Sequence edits in a minibinder against an ArnR1-like winged helix protein

The target was the ArnR1-like winged helix-turn-helix domain-containing protein from Methanosarcinaceae.

Target sequence: MLEEDDLDHMIMAKPSERERVKMEHEFMHKAASHPVRRQLIKKIGAFGSTKDEIQQDTDIDDKLFKYHTEYLMNGDLLNLVNGKYFLTEKGLELLSNIN

Starting binder: MTRREYRRYLRAKLRIFRGKRDRGARLVRDPATPGQLRPYFEIIFRFYRRQAREAAAALEATA

Structure prediction before any mutation:
């Protein structure tokens, strides 16, 4: 009976810790590669900002704003709390790399 | 980058990180800070405290 070998085979198909770290790094790099997302991260800053504050003096219209903020929120890089956008700890890591 | 240039860069970053750390700490302690936002200012404080500690350690290592 080789049921444990079958389980080991299934377990070995999962990404290793090194592969998970690489995939996270690639996602973070891709998230910050878009100029609008870089601008959003910079405008939000460390201490949070409203939509109006973020859009002020930019060419980011409502469609671009919605698309890219949802992209960042889906990636756990951004939260919206009481009308204010805050970077998550992952988002703060990106801000540090951009600046 | 030379050692001297690298240390200048680290000192500039350390100044910025300490400023942001201190601003986060003030917002956490401020009674006017909304309770819903306090956890975010705690995250900011801890993040920049770590960044400042790392920059200070790098300055010690390159002294």
């Amino acid at each position: 009976m080789l049921e444990e070998d079958d389980l080991d085979h299934m377990i070995m198909a999962k990404p290793s810790e090194r592969e998970r770290v690489k995939m996270e790094h690639e996602f973070m790099h891709k998230a910050a590669s878009h100029p609008v997302r870089r601008q959003l991260i910079k405008k939000i800053g460390a201490f949070g900002s409203t939509k109006d504050e973020i859009q002020q003096d930019t060419d980011i219209d409502d469609k671009l704003f919605k698309y890219h903020t949802e992209y960042l929120m889906n990636g756990d890089l951004l939260n919206l709390v009481n009308g204010k956008y805050f970077l998550t700890e992952k988002g703060l890591e990106l801000l540090s790399n951009i600046n | 980058m030379t050692r001297r240039e690298y240390r200048r860069y680290l000192r500039a970053k350390l100044r910025i990180f300490r400023g942001k750390r201190d601003r986060g700490a003030r917002l956490v302690r401020d009674p006017a800070t909304p309770g819903q936002l306090r956890p975010y200012f705690e995250i900011i404080f801890r993040f920049y405290r770590r960044q400042a500690r790392e920059a200070a350690a790098a300055l010690e290592a390159t002294a």

All structures and outcomes here came from a prediction model rather than measurement, so real binding may differ.

1. The F47W variant was predicted to bind far worse than the starting design, which served as the baseline. On the binder's second helix, Phe47 had rested against Leu92 and Glu93 of a target helix. With tryptophan there, the binder could not be placed reliably, perhaps because the double ring was too broad for that surface.

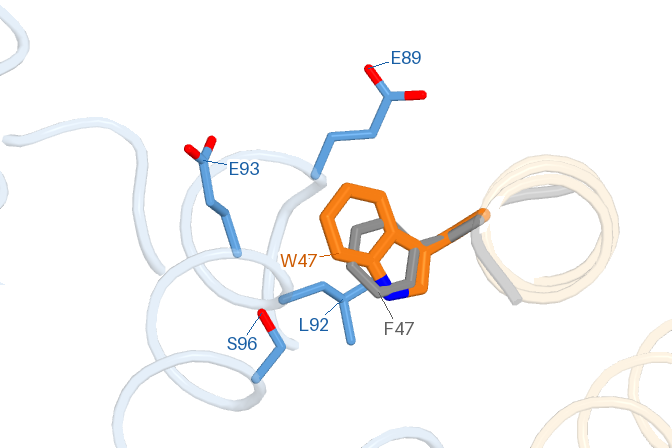
Binder edit F47W beside target Glu89, Leu92, Glu93 and Ser96, with the old side chain gray, the new one orange and target residues blue. The close-ups each come from a single predicted structure, whose polar contacts are dashed; the discussion ignores those that don't recur across predictions.

2. R50Y was predicted to impair binding severely. Binder Arg50, on the second helix, had formed salt bridges with target Glu89 and Glu93. Tyrosine offered this acidic patch no positive charge, which may be why no convincing complex emerged.

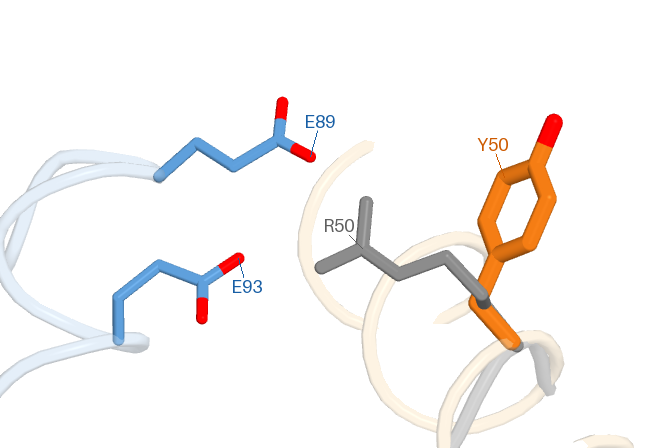
R50Y overlaid on the baseline pose, near target Glu89 and Glu93.

3. With G24L, predicted binding was much worse. Gly24, on the binder's first helix, had only grazed the target's own Phe47, a loop residue, and the variant had no dependable pose. Glycine probably left room for that ring, which leucine would have crowded.

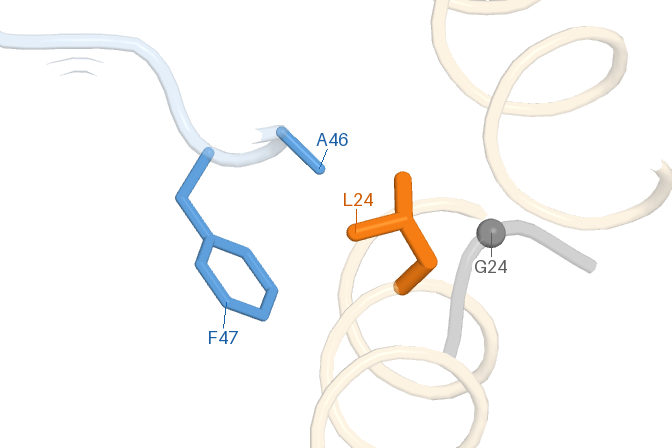
G24L next to target Ala46 and Phe47.

4. Together, R23N, Q36R and F47R were predicted to impair binding greatly. Binder Arg23 had leaned on target Phe47, binder Gln36 had hydrogen-bonded to target Asn82, and binder Phe47 had covered target Leu92 and Glu93. The binding mode became uncertain. Putting a charge against the leucine was a plausible cost, though no edit was isolated.

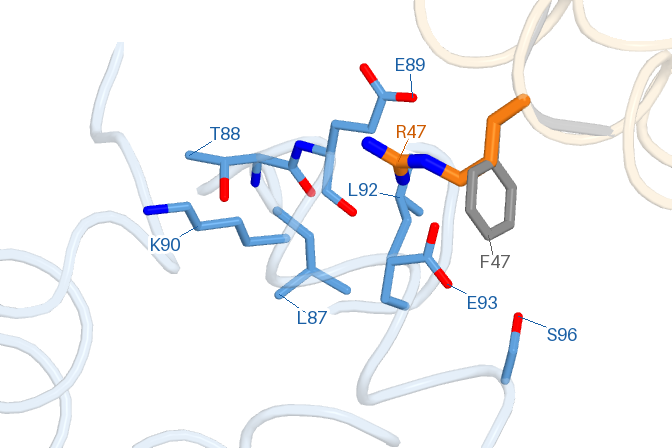
F47R superimposed on the baseline pose, with target residues including Glu89, Leu92 and Glu93.

5. The Y48Q variant was predicted to bind much worse. The ring of Tyr48, on the binder's second helix, had lain against target loop residue Ala46. Flexible, polar glutamine likely made a poor partner for that methyl group, and the model found no clear placement for the binder.

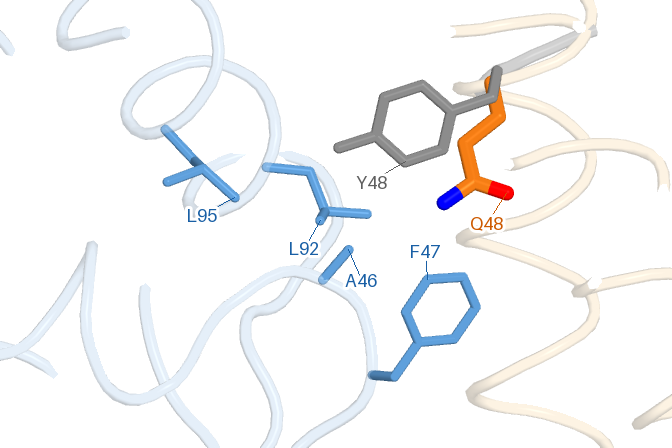
Y48Q on the baseline pose, among target Ala46, Phe47, Leu92 and Leu95.

6. K20N was predicted to improve binding greatly. On the binder's first helix, Asn20 sat against target Phe47 just as lysine had. Elsewhere, binder Gln36 lost its hydrogen bond to target Asn82, and binder Ile44 lost contact with target Ala46, so the contacts did not explain the gain. A short, neutral side chain may simply have fitted more easily beside the ring. This variant became the baseline.

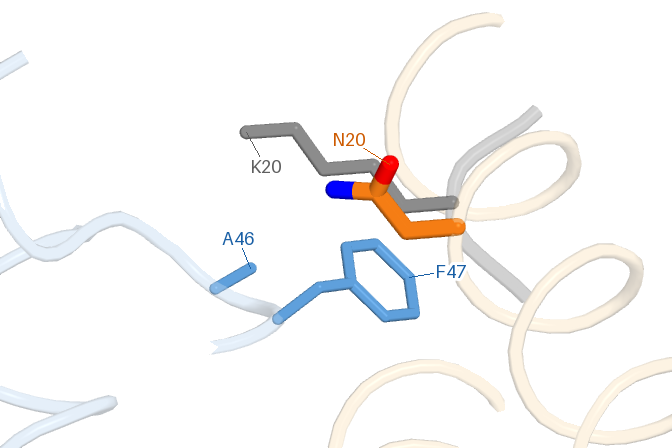
K20N alongside target Ala46 and Phe47.

7. A variant combining A12R, Y40W and Q51K was predicted to bind better. On the binder's second helix, Gln51 had only brushed target Ser96, whereas Lys51 formed a salt bridge with target Glu93. Binder Trp40 kept the tyrosine's packing against target strand residues Asn79 and Phe86 and reached Thr88, but gave up the Val81 contact and the hydrogen bond to Asn79. Binder position 12 had no lasting contact before or after, and binder Arg50 lost its bridge to target Glu89. The new charge pair or the broader ring could have helped, but their effects could not be separated. All three edits joined K20N in the baseline.

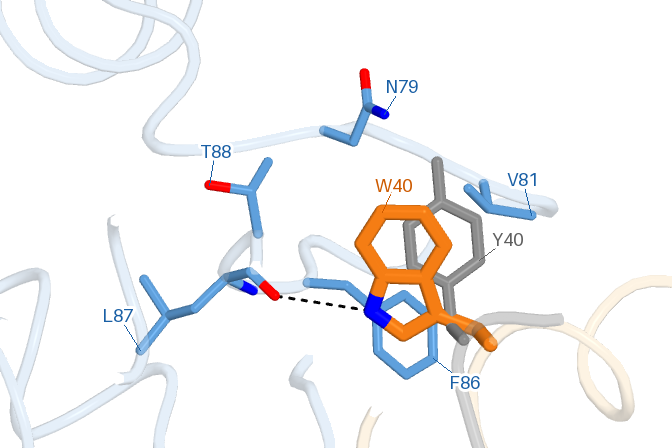
Y40W with target Asn79, Val81, Phe86 and Thr88.

8. R23W, P34F and I44Y made predicted binding far worse. Binder Arg23 and Ile44 had both pressed on target Phe47, while Pro34, in a binder loop, had no persistent target contact. No trustworthy pose remained. Bulky rings may have overfilled the space around target Phe47, or losing proline may have altered the loop.

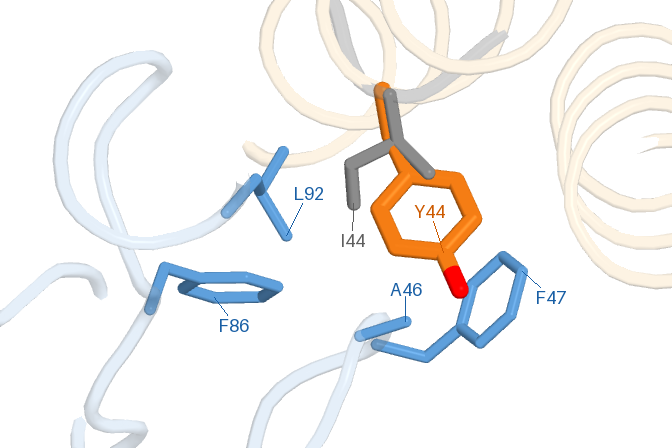
I44Y overlaid on the baseline pose, near target Ala46, Phe47, Phe86 and Leu92.

9. A56V left predicted binding about the same. Neither alanine nor valine at this site on the binder's second helix engaged the target consistently, so the extra bulk apparently had nothing to act on. The edit was not kept.

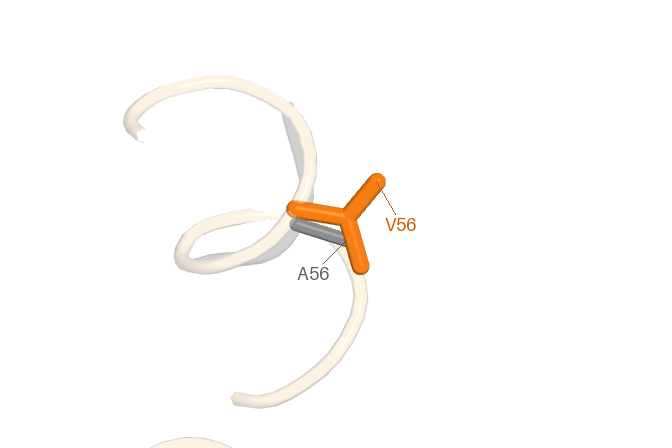
A56V, with no target residue near enough to draw.

10. The combination of F17W, F41M and F47Y was predicted to bind about as well as the baseline. Binder Trp17 touched target Ser96 as phenylalanine had, and binder Met41 retained target Phe86 but lost target Phe47. Binder Tyr47 still covered target Leu92 and Glu93, reached Glu89, and added hydrogen bonds to Glu93, Ser96 and the backbone of Leu92 and Glu93. Binder Gln36 regained its hydrogen bond to target Asn82, while binder Arg50 switched from target Glu93 to Glu89. Gains and losses may have cancelled, and exposed hydrogen bonds often add little because they replace bonds to water. The baseline stayed.

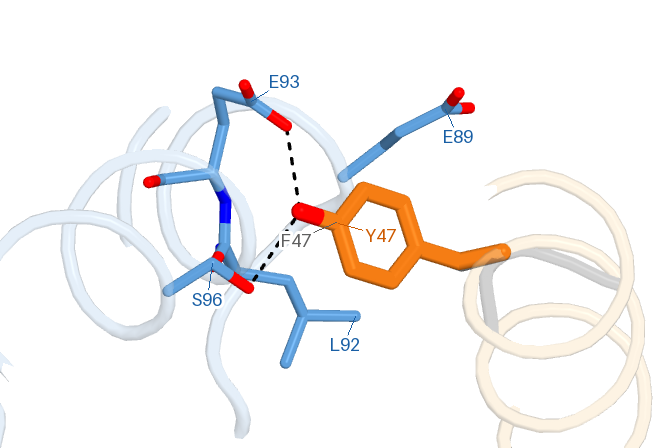
F47Y facing target Glu89, Leu92, Glu93 and Ser96.

11. T62S made no appreciable difference to predicted binding. This position lay near the binder's C-terminus, with no stable target contact for either side chain, and threonine was retained.

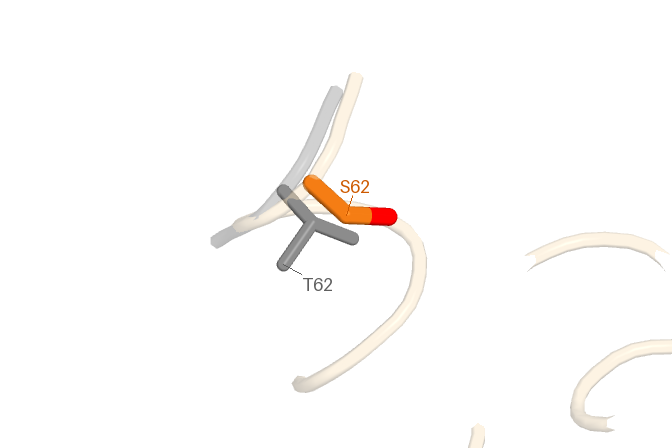
T62S, with no target residue within drawing distance.

12. R23P, F41D and K51R were jointly predicted to impair binding sharply. Binder Arg23 had contacted target Phe47, binder Phe41 had spanned target Phe47 and Phe86, and binder Lys51 had paired with target Glu93. The variant could not be docked with confidence. Proline within a helix and a carboxylate among aromatic rings seemed likelier causes than the charge-preserving K51R, although none was tried alone.

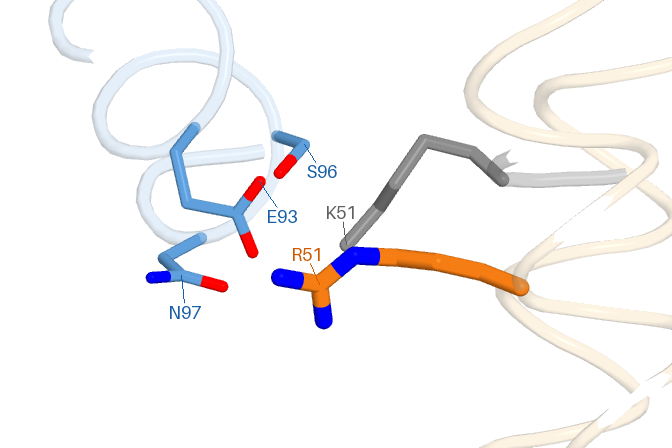
K51R superimposed on the baseline pose, beside target Glu93, Ser96 and Asn97.

13. With W40F, predicted binding was essentially unchanged. Binder Phe40 stayed on target Asn79 and Phe86 and traded Thr88 for Val81, while binder Arg50 recovered its salt bridge to target Glu89. This suggested that the strand surface accepted aromatic rings of different sizes. Trp40 remained in the baseline.

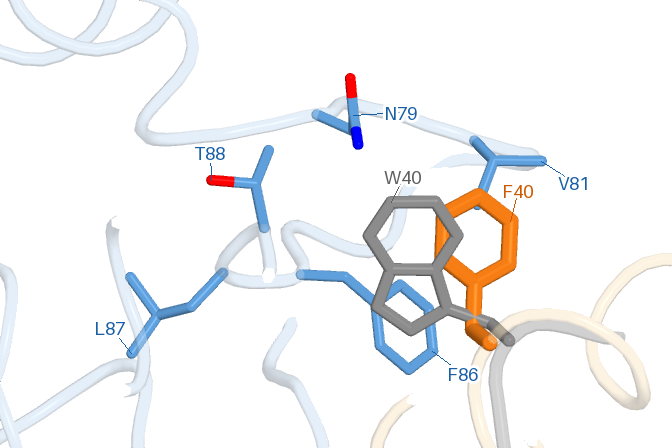
W40F against target Asn79, Val81, Phe86 and Thr88.

14. The variant carrying G24M, F41L and I44W was predicted to bind far worse. Binder Phe41 and Ile44 had packed against target Phe47, with binder Gly24 just within its reach, and Phe41 had also met target Phe86. No reliable arrangement was found. Crowding at position 24 would agree with G24L, but the lost ring at 41 or the added bulk at 44 could also have contributed.

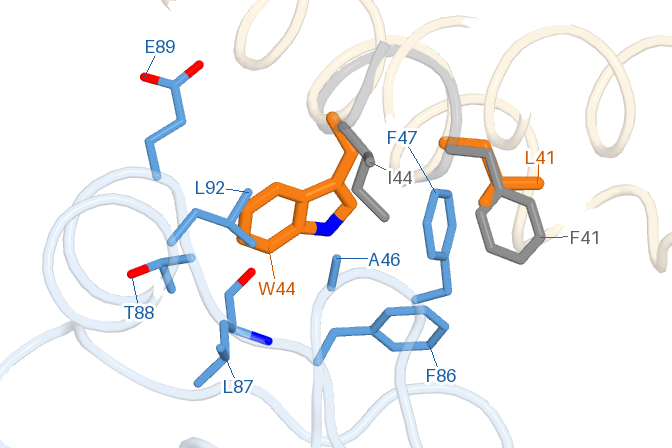
I44W and F41L on the baseline pose, with target residues including Ala46, Phe47, Phe86 and Leu92.

15. Predicted binding was heavily impaired by R23W, Q36D and L37G. Binder Arg23 had lain against target Phe47, binder Gln36 against target Asn82, and binder Leu37 against target Val81 and Phe86. The variant's position on the target was unresolved. Glycine would have removed hydrophobic packing and could have loosened the second helix, though the other edits may have shared the blame.

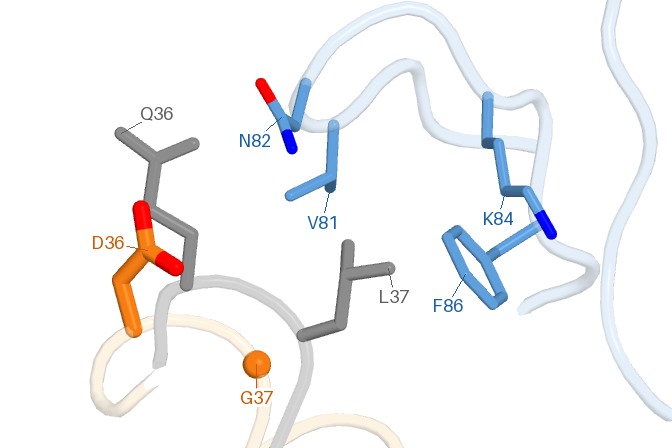
L37G and Q36D overlaid on the baseline pose, near target Val81, Asn82, Lys84 and Phe86.

16. E42R was predicted neither to improve nor to impair binding noticeably. Although it lay next to binder Phe41, position 42 made no sustained target contact with either charge, probably because it faced away. The edit was not carried forward.

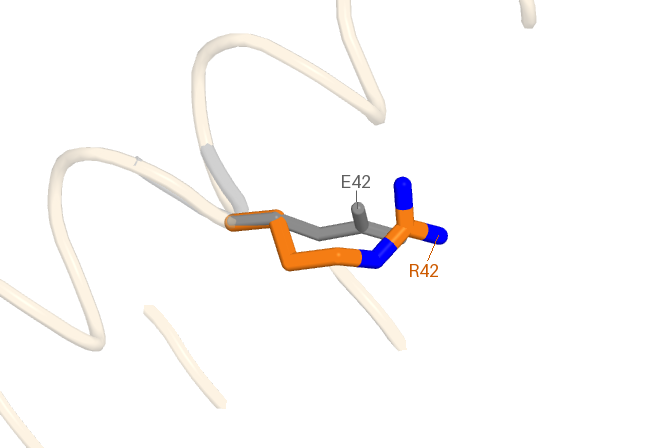
E42R, with no target residue close enough to show.

17. Y48V was predicted to make binding much worse. In this baseline, binder Tyr48 had reached both Ala46 and Leu92 of the target, and with valine the model settled on no credible complex. Taken with Y48Q, this suggested that the site needed the reach and flat face of a ring, which a small hydrophobic side chain could not supply.

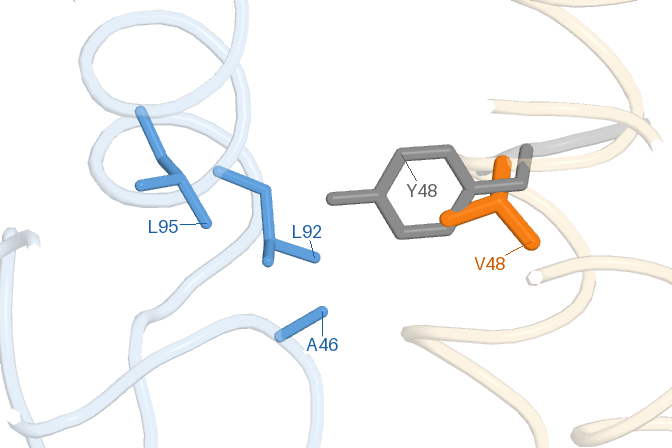
Y48V on the baseline pose, beside target Ala46, Leu92 and Leu95.

The best design overall was variant 7, which carried A12R, K20N, Y40W and Q51K. Its interface was modelled with confidence, and it was predicted to bind far better than the start.

Its sequence: MTRREYRRYLRRKLRIFRGNRDRGARLVRDPATPGQLRPWFEIIFRFYRRKAREAAAALEATA

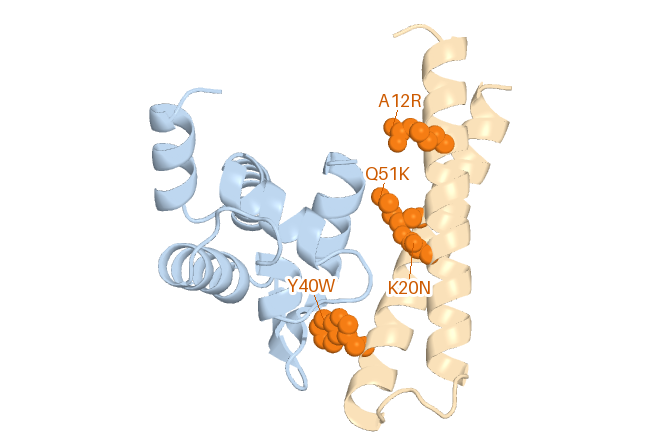
The whole final complex, with the target pale blue, the binder pale orange and side chains that differ from the start as orange spheres.

The predictions favored a binder that surrounded target Phe47 without crowding it, using Asn20, Arg23, Leu27, Phe41 and Ile44, with glycine at 24. Asparagine in place of lysine at 20 was the only edit predicted to improve binding on its own. Against the target strands around Phe86, they favored binder Leu37 and an aromatic residue at 40, where tryptophan and phenylalanine did about equally well.

Along the target helix, they favored tyrosine at binder position 48 and a single ring at 47, both against target Leu92, with positive charges at binder positions 50 and 51 facing target Glu93. Binder Phe17 and Lys13 extended the interface to target Ser96 and the backbone of Ser96 and Asn99, respectively.

The clearest things to avoid were bulk at binder position 24, tryptophan at 47, and loss of the ring at 48 or the charge at 50. Large rings at 23 or 44, proline at 23, glycine at 37 and aspartate at 41 also looked unfavorable, but were tried only alongside other edits.